Design review of a minibinder against a Clostridium OsmC-like protein

The target was an OsmC-like protein from Clostridium, possibly a single domain of it.

Target sequence: MLDKTKQSGGTNKGMNPAQLLLCTLGGCQAMSIASYANKYGVDIKYLSIELEGDMDSNTSPSSSTSRSGYQDIRFKVNIRTDSPENKVRELVEFVEKTCPMGDSIRNSVPIEPAKISIEKQMHYMGSL

Starting binder, 74 residues: SDPVIAIFTEPVRDSLGRPLPFYAMIIYDPADRGRVIVDLFPAEELPAVIAEYADYEAIPAGDVLIFRPRRRRQ

Predicted structure:
């Protein structure tokens, strides 16, 4: 039986790399919002960042024009606070412009070719 | 289907390493690859947040406590 989706291992129990990328991005944003909140006069009672992204990895690349990575990433920032709305917006806008992970994704970062180090497996030499 | 929850058991820190009054958790479904939620919640709420997942399988992983749905009916 060919496994074209998840047949060979059943359900993936761990976070896949695509979800890890969203977590790194969302974590960077959440931590930055929390870190700068006091400077902006914002008292955060609760913060939630929902991230979604679209990928075309479910189809054969040769039959589609899309890249294998994310086509789009979207955020929803939920903040429970009694602080003024304009201060909250200033805080979030600052973080969106300055978050290092968001910057890295928006501004194409060169990835150098891998340096490859290969360790050979020792062969069984047999009984002497 | 029920999500997986990863709760970080150390407080969130600012860029200077100072603790903030929040813990973080990540909520995801392995079958929904394009969606993740990152929550910061008040530090005093940690016991209540953990109790919300009492019916989940709890898996310690360093500074993270992972709550995974009990997939089996028994």
């Amino acid at each position: 039986m060919l496994d074209k989706t998840k047949q060979s291992g059943g359900t993936n129990k761990g976070m896949n790399p695509a979800q890890l990328l969203l977590c790194t991005l969302g974590g960077c944003q959440a931590m930055s919002i929390a870190s700068y909140a006091n400077k902006y006069g914002v008292d955060i009672k609760y913060l939630s960042i929902e991230l979604e992204g679209d990928m075309d990895s479910n189809t054969s690349p040769s039959s589609s024009t899309s890249r294998s990575g994310y086509q789009d990433i979207r955020f929803k920032v939920n903040i429970r606070t009694d602080s003024p709305e304009n201060k909250v917006r200033e805080l979030v806008e600052f973080v969106e412009k300055t978050c290092p992970m968001g910057d890295s994704i928006r501004n194409s970062v060169p990835i150098e070719p891998a340096k490859i180090s290969i360790e050979k497996q020792m062969h069984y030499m047999g009984s002497l | 289907s029920d999500p997986v929850i990863a709760i970080f058991t150390e407080p969130v820190r600012d860029s200077l390493g100072r603790p903030l009054p929040f813990y973080a958790m990540i909520i995801y479904d392995p079958a929904d690859r394009g969606r993740v939620i990152v929550d910061l919640f008040p530090a005093e709420e940690l016991p209540a947040v953990i109790a919300e997942y009492a019916d989940y399988e709890a898996i310690p992983a360093g500074d993270v406590l992972i709550f995974r749905p009990r997939r089996r009916r028994q």

All structures and outcomes here were computed, and none was confirmed by experiment.

Trial 1 made Y28R in the starting binder, which served as the first reference. Y28, on the binder's second strand, lay against target M15 and Q19. Put simply, Y28R was predicted to loosen the binder's hold. The variant could not be placed reliably on the target. A flexible, charged arginine was probably a poor substitute for a flat ring beside methionine.

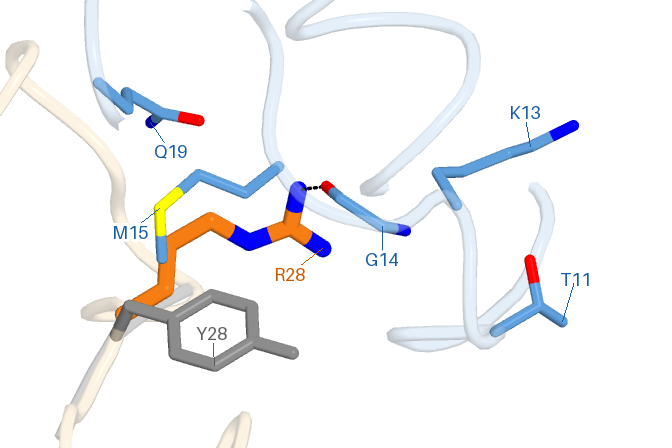
Y28R with target K13, M15 and Q19, showing the old side chain in gray, the new one in orange and target residues in blue. Throughout, dashed lines are the polar contacts of just the one model drawn; some don't hold up in repeat predictions, and the text doesn't count them.

Trial 2 tested F22M on the same strand, where the phenylalanine rested on target A34 and I44. With F22M, the binder was expected to bind less tightly. No dependable binding arrangement emerged. Methionine is also nonpolar, so this patch may have needed the ring's breadth and rigidity.

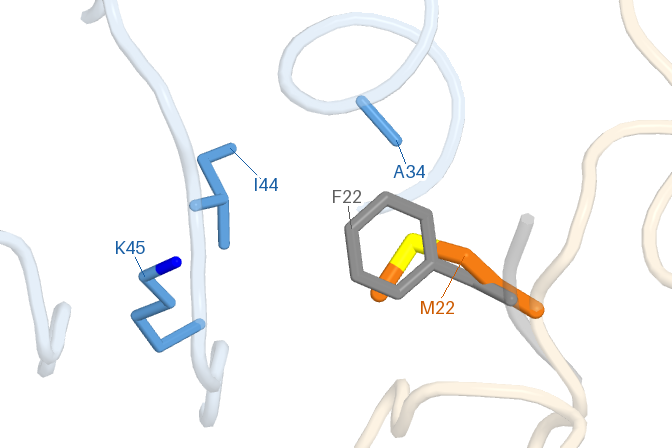
F22M with target A34, I44 and K45.

Trial 3 was L40I, on the binder's third strand. L40 contacted target A30 and L47 and shared a backbone hydrogen bond with L47. In this binder, L40I reduced predicted binding. Its position on the target became uncertain. Isoleucine has leucine's size but branches nearer the backbone, which suggested that shape mattered here.

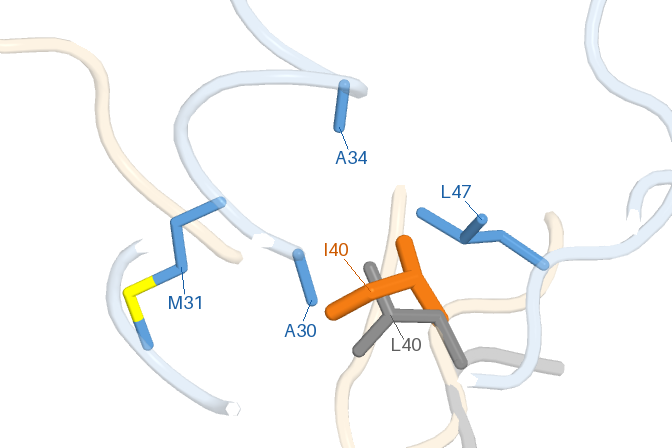
L40I with target A30, M31, A34 and L47.

Trial 4 introduced I37D, also on the third strand, where isoleucine leaned on target E50. As for I37D, the modelled binder ended up binding about as well as before, and the reference stayed. D37 still touched E50, bringing two negative charges together, while binder P42 gained contact with target K45. Exposure to water may have softened the repulsion.

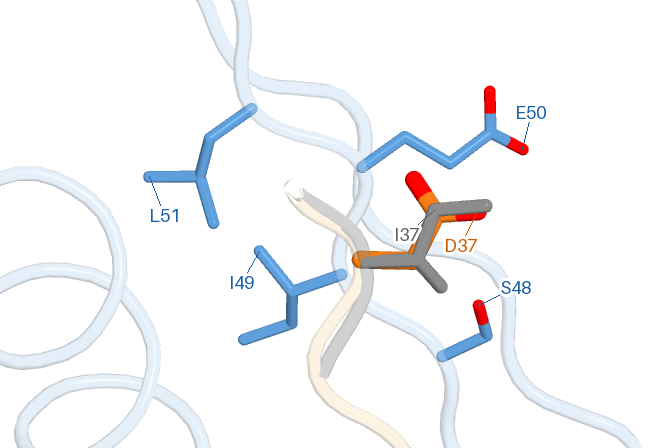
I37D with target S48, I49, E50 and L51.

Trial 5 made P42Y farther along that strand, where the proline only grazed target K45. Against the reference, P42Y was predicted to bind better, and it was carried forward. Y42 lay against K45 and hydrogen-bonded to the backbone of target I44. Tyrosine's longer reach and hydroxyl group plausibly accounted for the gain.

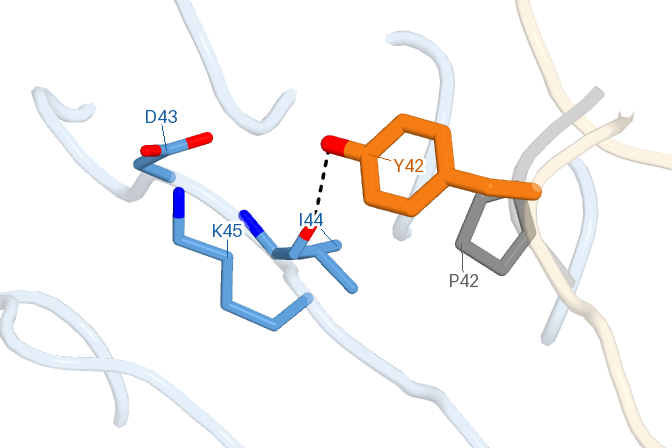
P42Y with target D43, I44 and K45.

Trial 6 tested A31E at a binder loop position with no lasting target contact. Put simply, A31E made the predicted grip far weaker. The variant had no reliable placement, and direct contacts did not explain why. The added charge may have disturbed the loop, whose neighboring D29 and D32 hydrogen-bonded to target Q19 in the starting design.

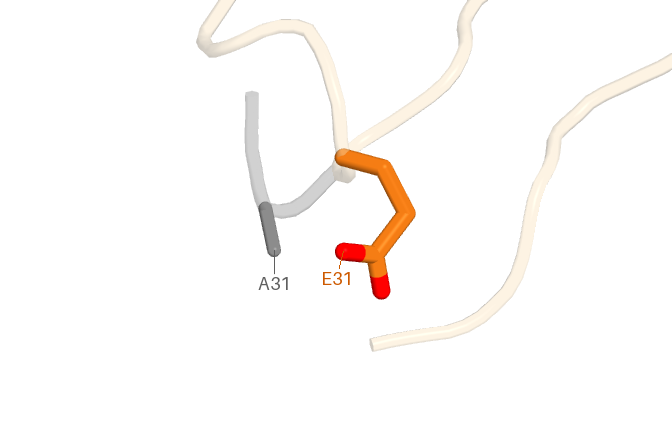
A31E laid onto the earlier design's pose, with no target residue close enough to draw.

Trial 7 returned to the binder isoleucine beside target E50 with I37V. With this edit, the binder was expected to bind much less tightly. No convincing complex formed in the prediction. The contacts could not explain why removing one carbon cost so much when aspartate had been tolerated, although the two trials had different references.

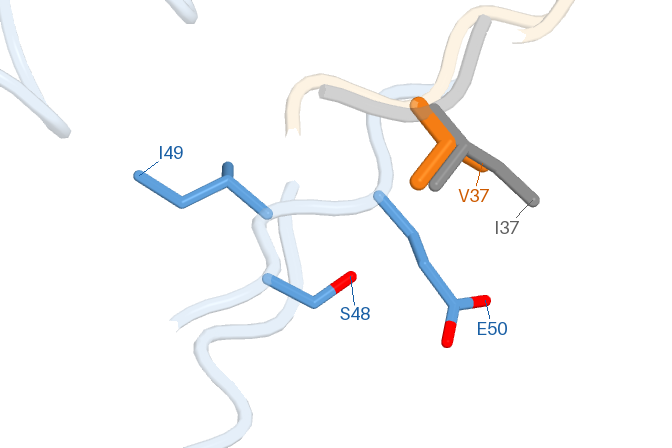
I37V with target S48, I49 and E50.

Trial 8 was V36I. On the binder's third strand, V36 nestled against Q19, L22 and C23 of a target helix and made a backbone hydrogen bond with target L51. In this binder, V36I sharply reduced predicted binding. The docking arrangement was left unresolved. The extra carbon probably crowded a snug site between the target's helix and strand.

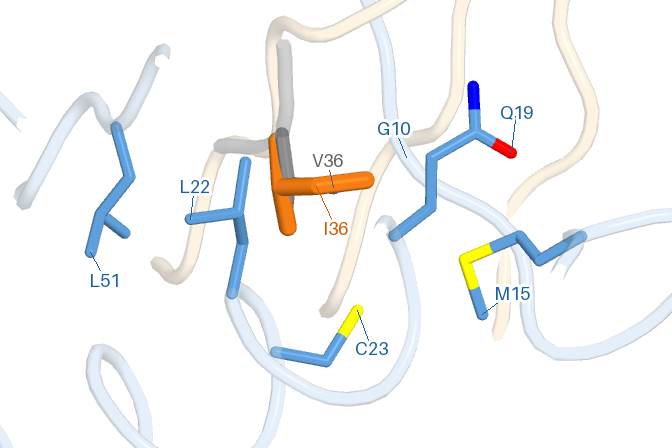
V36I with target M15, Q19, L22, C23 and L51.

Trial 9 made L40Q, replacing the binder leucine that met target A30 and L47. As for L40Q, the modelled binder ended up binding far worse. It could not be positioned with confidence. A polar amide likely suited these nonpolar neighbors poorly, and together with L40I this suggested a need for both leucine's shape and its hydrophobicity.

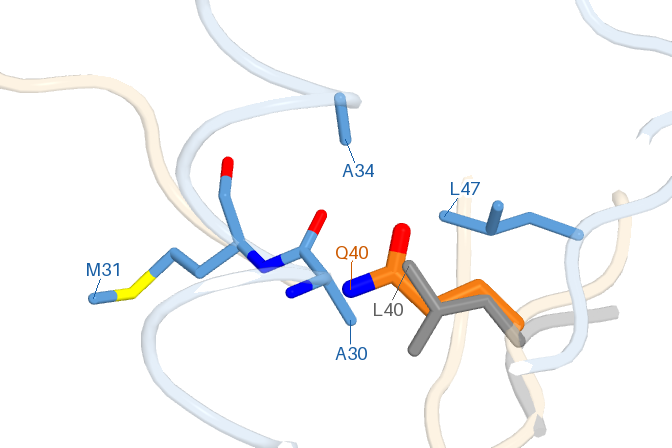
L40Q with target A30, M31, A34 and L47.

Trial 10 tested D63N in a binder loop that had no persistent contact with the target. Against the reference, D63N was predicted to bind far worse. No trustworthy arrangement was found. The interface contacts offered no explanation, though the lost negative charge might have mattered to the binder's own structure.

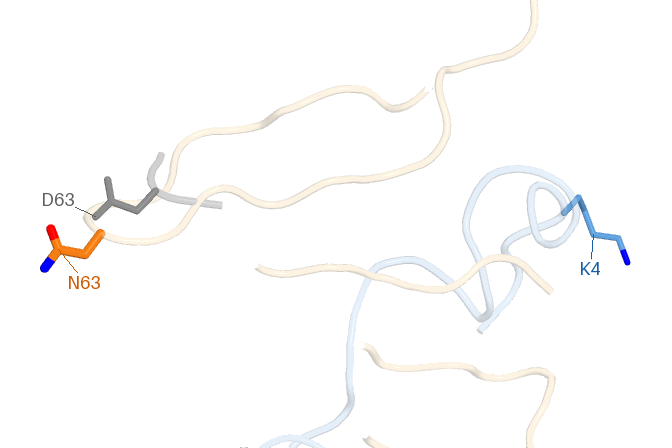
D63N with target K4.

Trial 11 introduced F8L on the binder's first strand, where the ring just brushed target G9. Put simply, F8L was predicted to make the binder stick less tightly. Its placement was again doubtful. So faint a contact hardly explained the loss, and the ring may instead have supported the binder's fold.

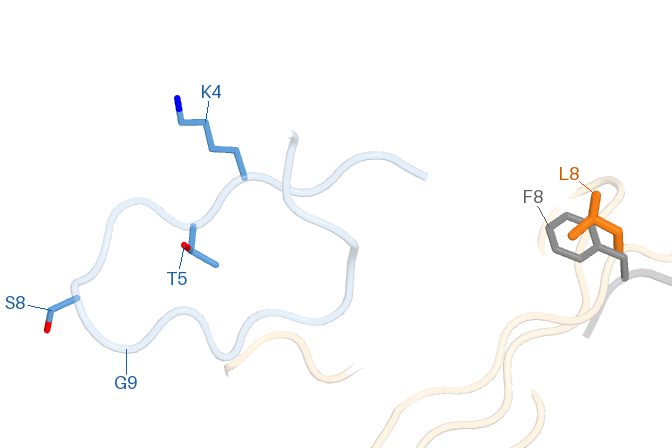
F8L with target K4, T5, S8 and G9.

Trial 12 made R33I in the loop leading into the binder's third strand, where arginine touched target N16. With R33I, the binder was expected to bind more tightly, and the new reference carried P42Y+R33I. I33 contacted both N16 and Q19, and binder Y28 regained a contact with Q19 seen in the starting design. A compact nonpolar side chain probably settled against the start of the target helix more readily than a long, charged one.

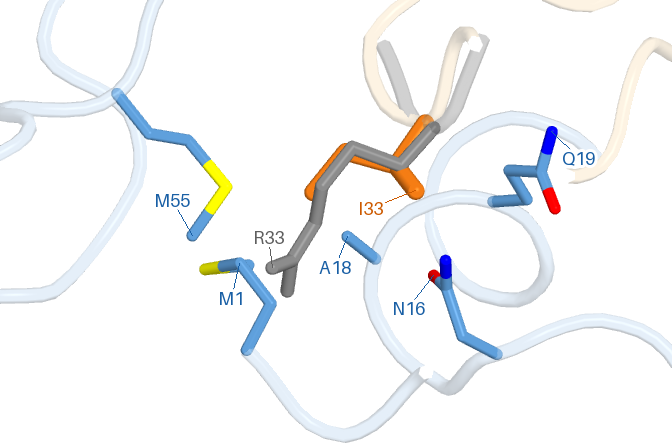
R33I with target N16, A18, Q19 and M55.

Trial 13 was R35M on the binder's third strand. R35 formed salt bridges with target E50 and E52 and also lay along E52. In this binder, R35M greatly reduced predicted binding. M35 still touched E52, but both salt bridges were gone. Elsewhere, binder Y28 gained a hydrogen bond to the backbone of target K13, and binder L20 lost contact with target A34. The missing positive charge was the likeliest cause.

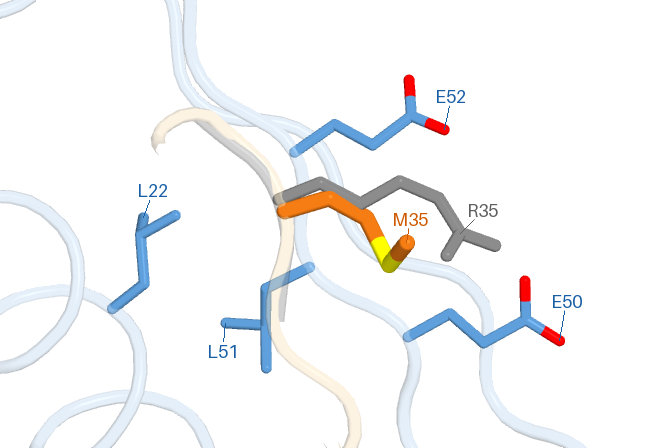
R35M with target E50, L51 and E52.

Trial 14 tested R35S, replacing the same binder arginine that paired with target E50 and E52. As for R35S, the modelled binder ended up binding worse. S35 kept contact with E52 without either salt bridge, and binder V36 added packing against target L51. Both neutral replacements thus pointed to a need for charge, though the contacts did not establish why serine cost less than methionine.

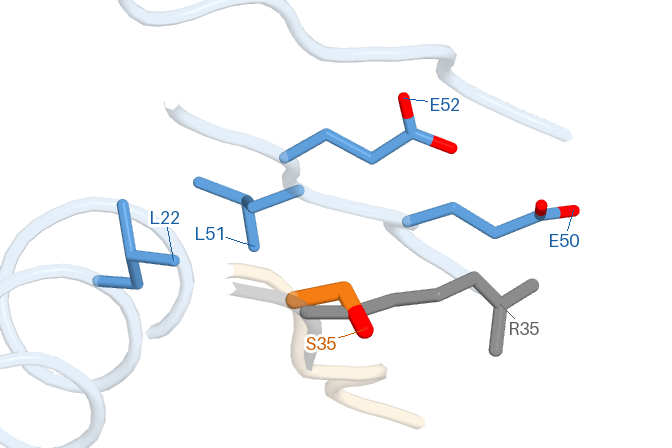
R35S with target E50, L51 and E52.

Trial 15 made Y42P, restoring the binder's original proline in place of the tyrosine that touched target K45 and hydrogen-bonded to I44. Against the reference, Y42P was predicted to bind better, and it was kept, leaving only R33I. P42 merely skimmed target K45 and Y46, while binder F41 gained packing on Y46. Binder Y28 lost its contact with target Q19, and binder R35 its salt bridge to target E50. The contacts did not clearly explain the gain. Tyrosine had been favored with R33 and proline with I33, so the preference here may have depended on the rest of the binder.

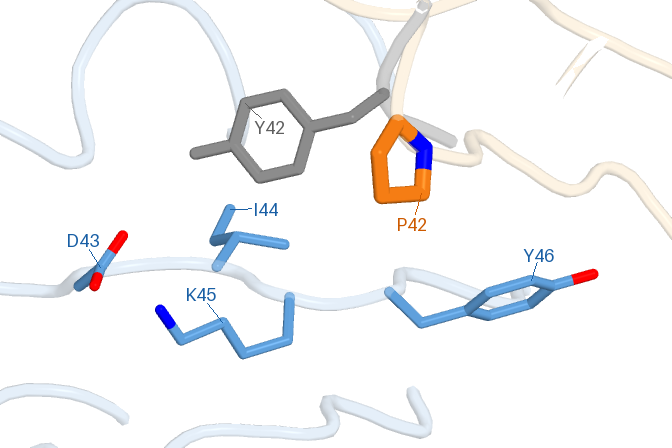
Y42P with target I44, K45 and Y46.

Trial 16 introduced A58I on the binder's fourth strand, where alanine made no regular target contact. Put simply, A58I left the predicted hold about the same, and it was not adopted. I58 also stayed clear of the target, which probably explained the neutral result, although binder Y28 touched target Q19 again.

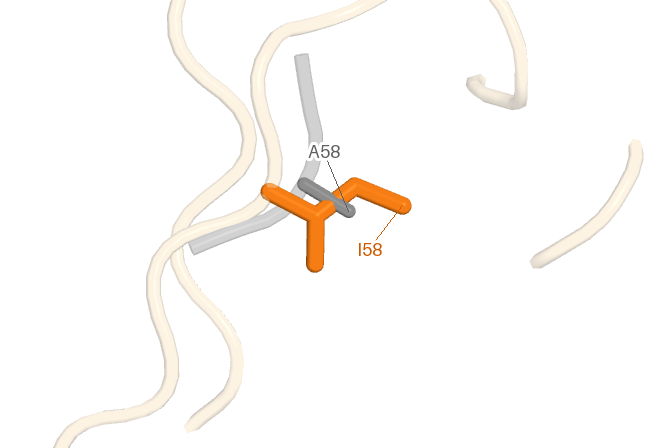
A58I, with no target residue close enough to draw.

The best design overall came from trial 15 and differed from the start only by R33I. It was predicted to bind far better than the starting binder, with a confidently modelled interface.

Final binder: SDPVIAIFTEPVRDSLGRPLPFYAMIIYDPADIGRVIVDLFPAEELPAVIAEYADYEAIPAGDVLIFRPRRRRQ

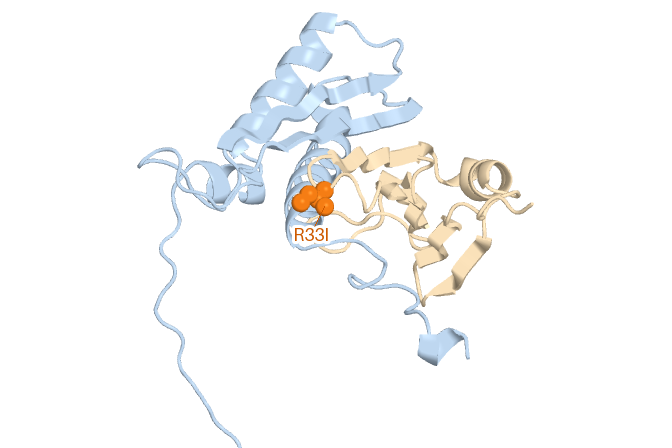
The whole final complex, with the target in pale blue, the binder in pale orange and the changed side chain, R33I, as orange spheres.

The predictions favored a binder strand paired along the target's strand, with backbone hydrogen bonds from binder G34, V36, V38 and L40 to target G53, L51, I49 and L47, respectively. Nonpolar side chains needed a close fit, with valine at binder position 36 against target Q19, L22 and C23, and leucine at 40 against target A30 and L47. Aromatic rings were preferred at binder position 22, over target A34 and I44, and at 28, beside target M15. Isoleucine was favored at binder position 33, against target N16 and Q19, as was positively charged arginine at 35, facing target E52. With I33 present, proline beat tyrosine at 42. Binder D39 hydrogen-bonded to target Y46 and S48, and binder D29 and D32 to target Q19, but these positions were never varied.

The predictions argued against extra bulk at binder position 36, altered branching or polarity at 40, loss of either interface ring, and neutral residues at 35. They also disfavored I37V, A31E, D63N and F8L, so neither a conservative edit nor a position with little target contact could be assumed harmless.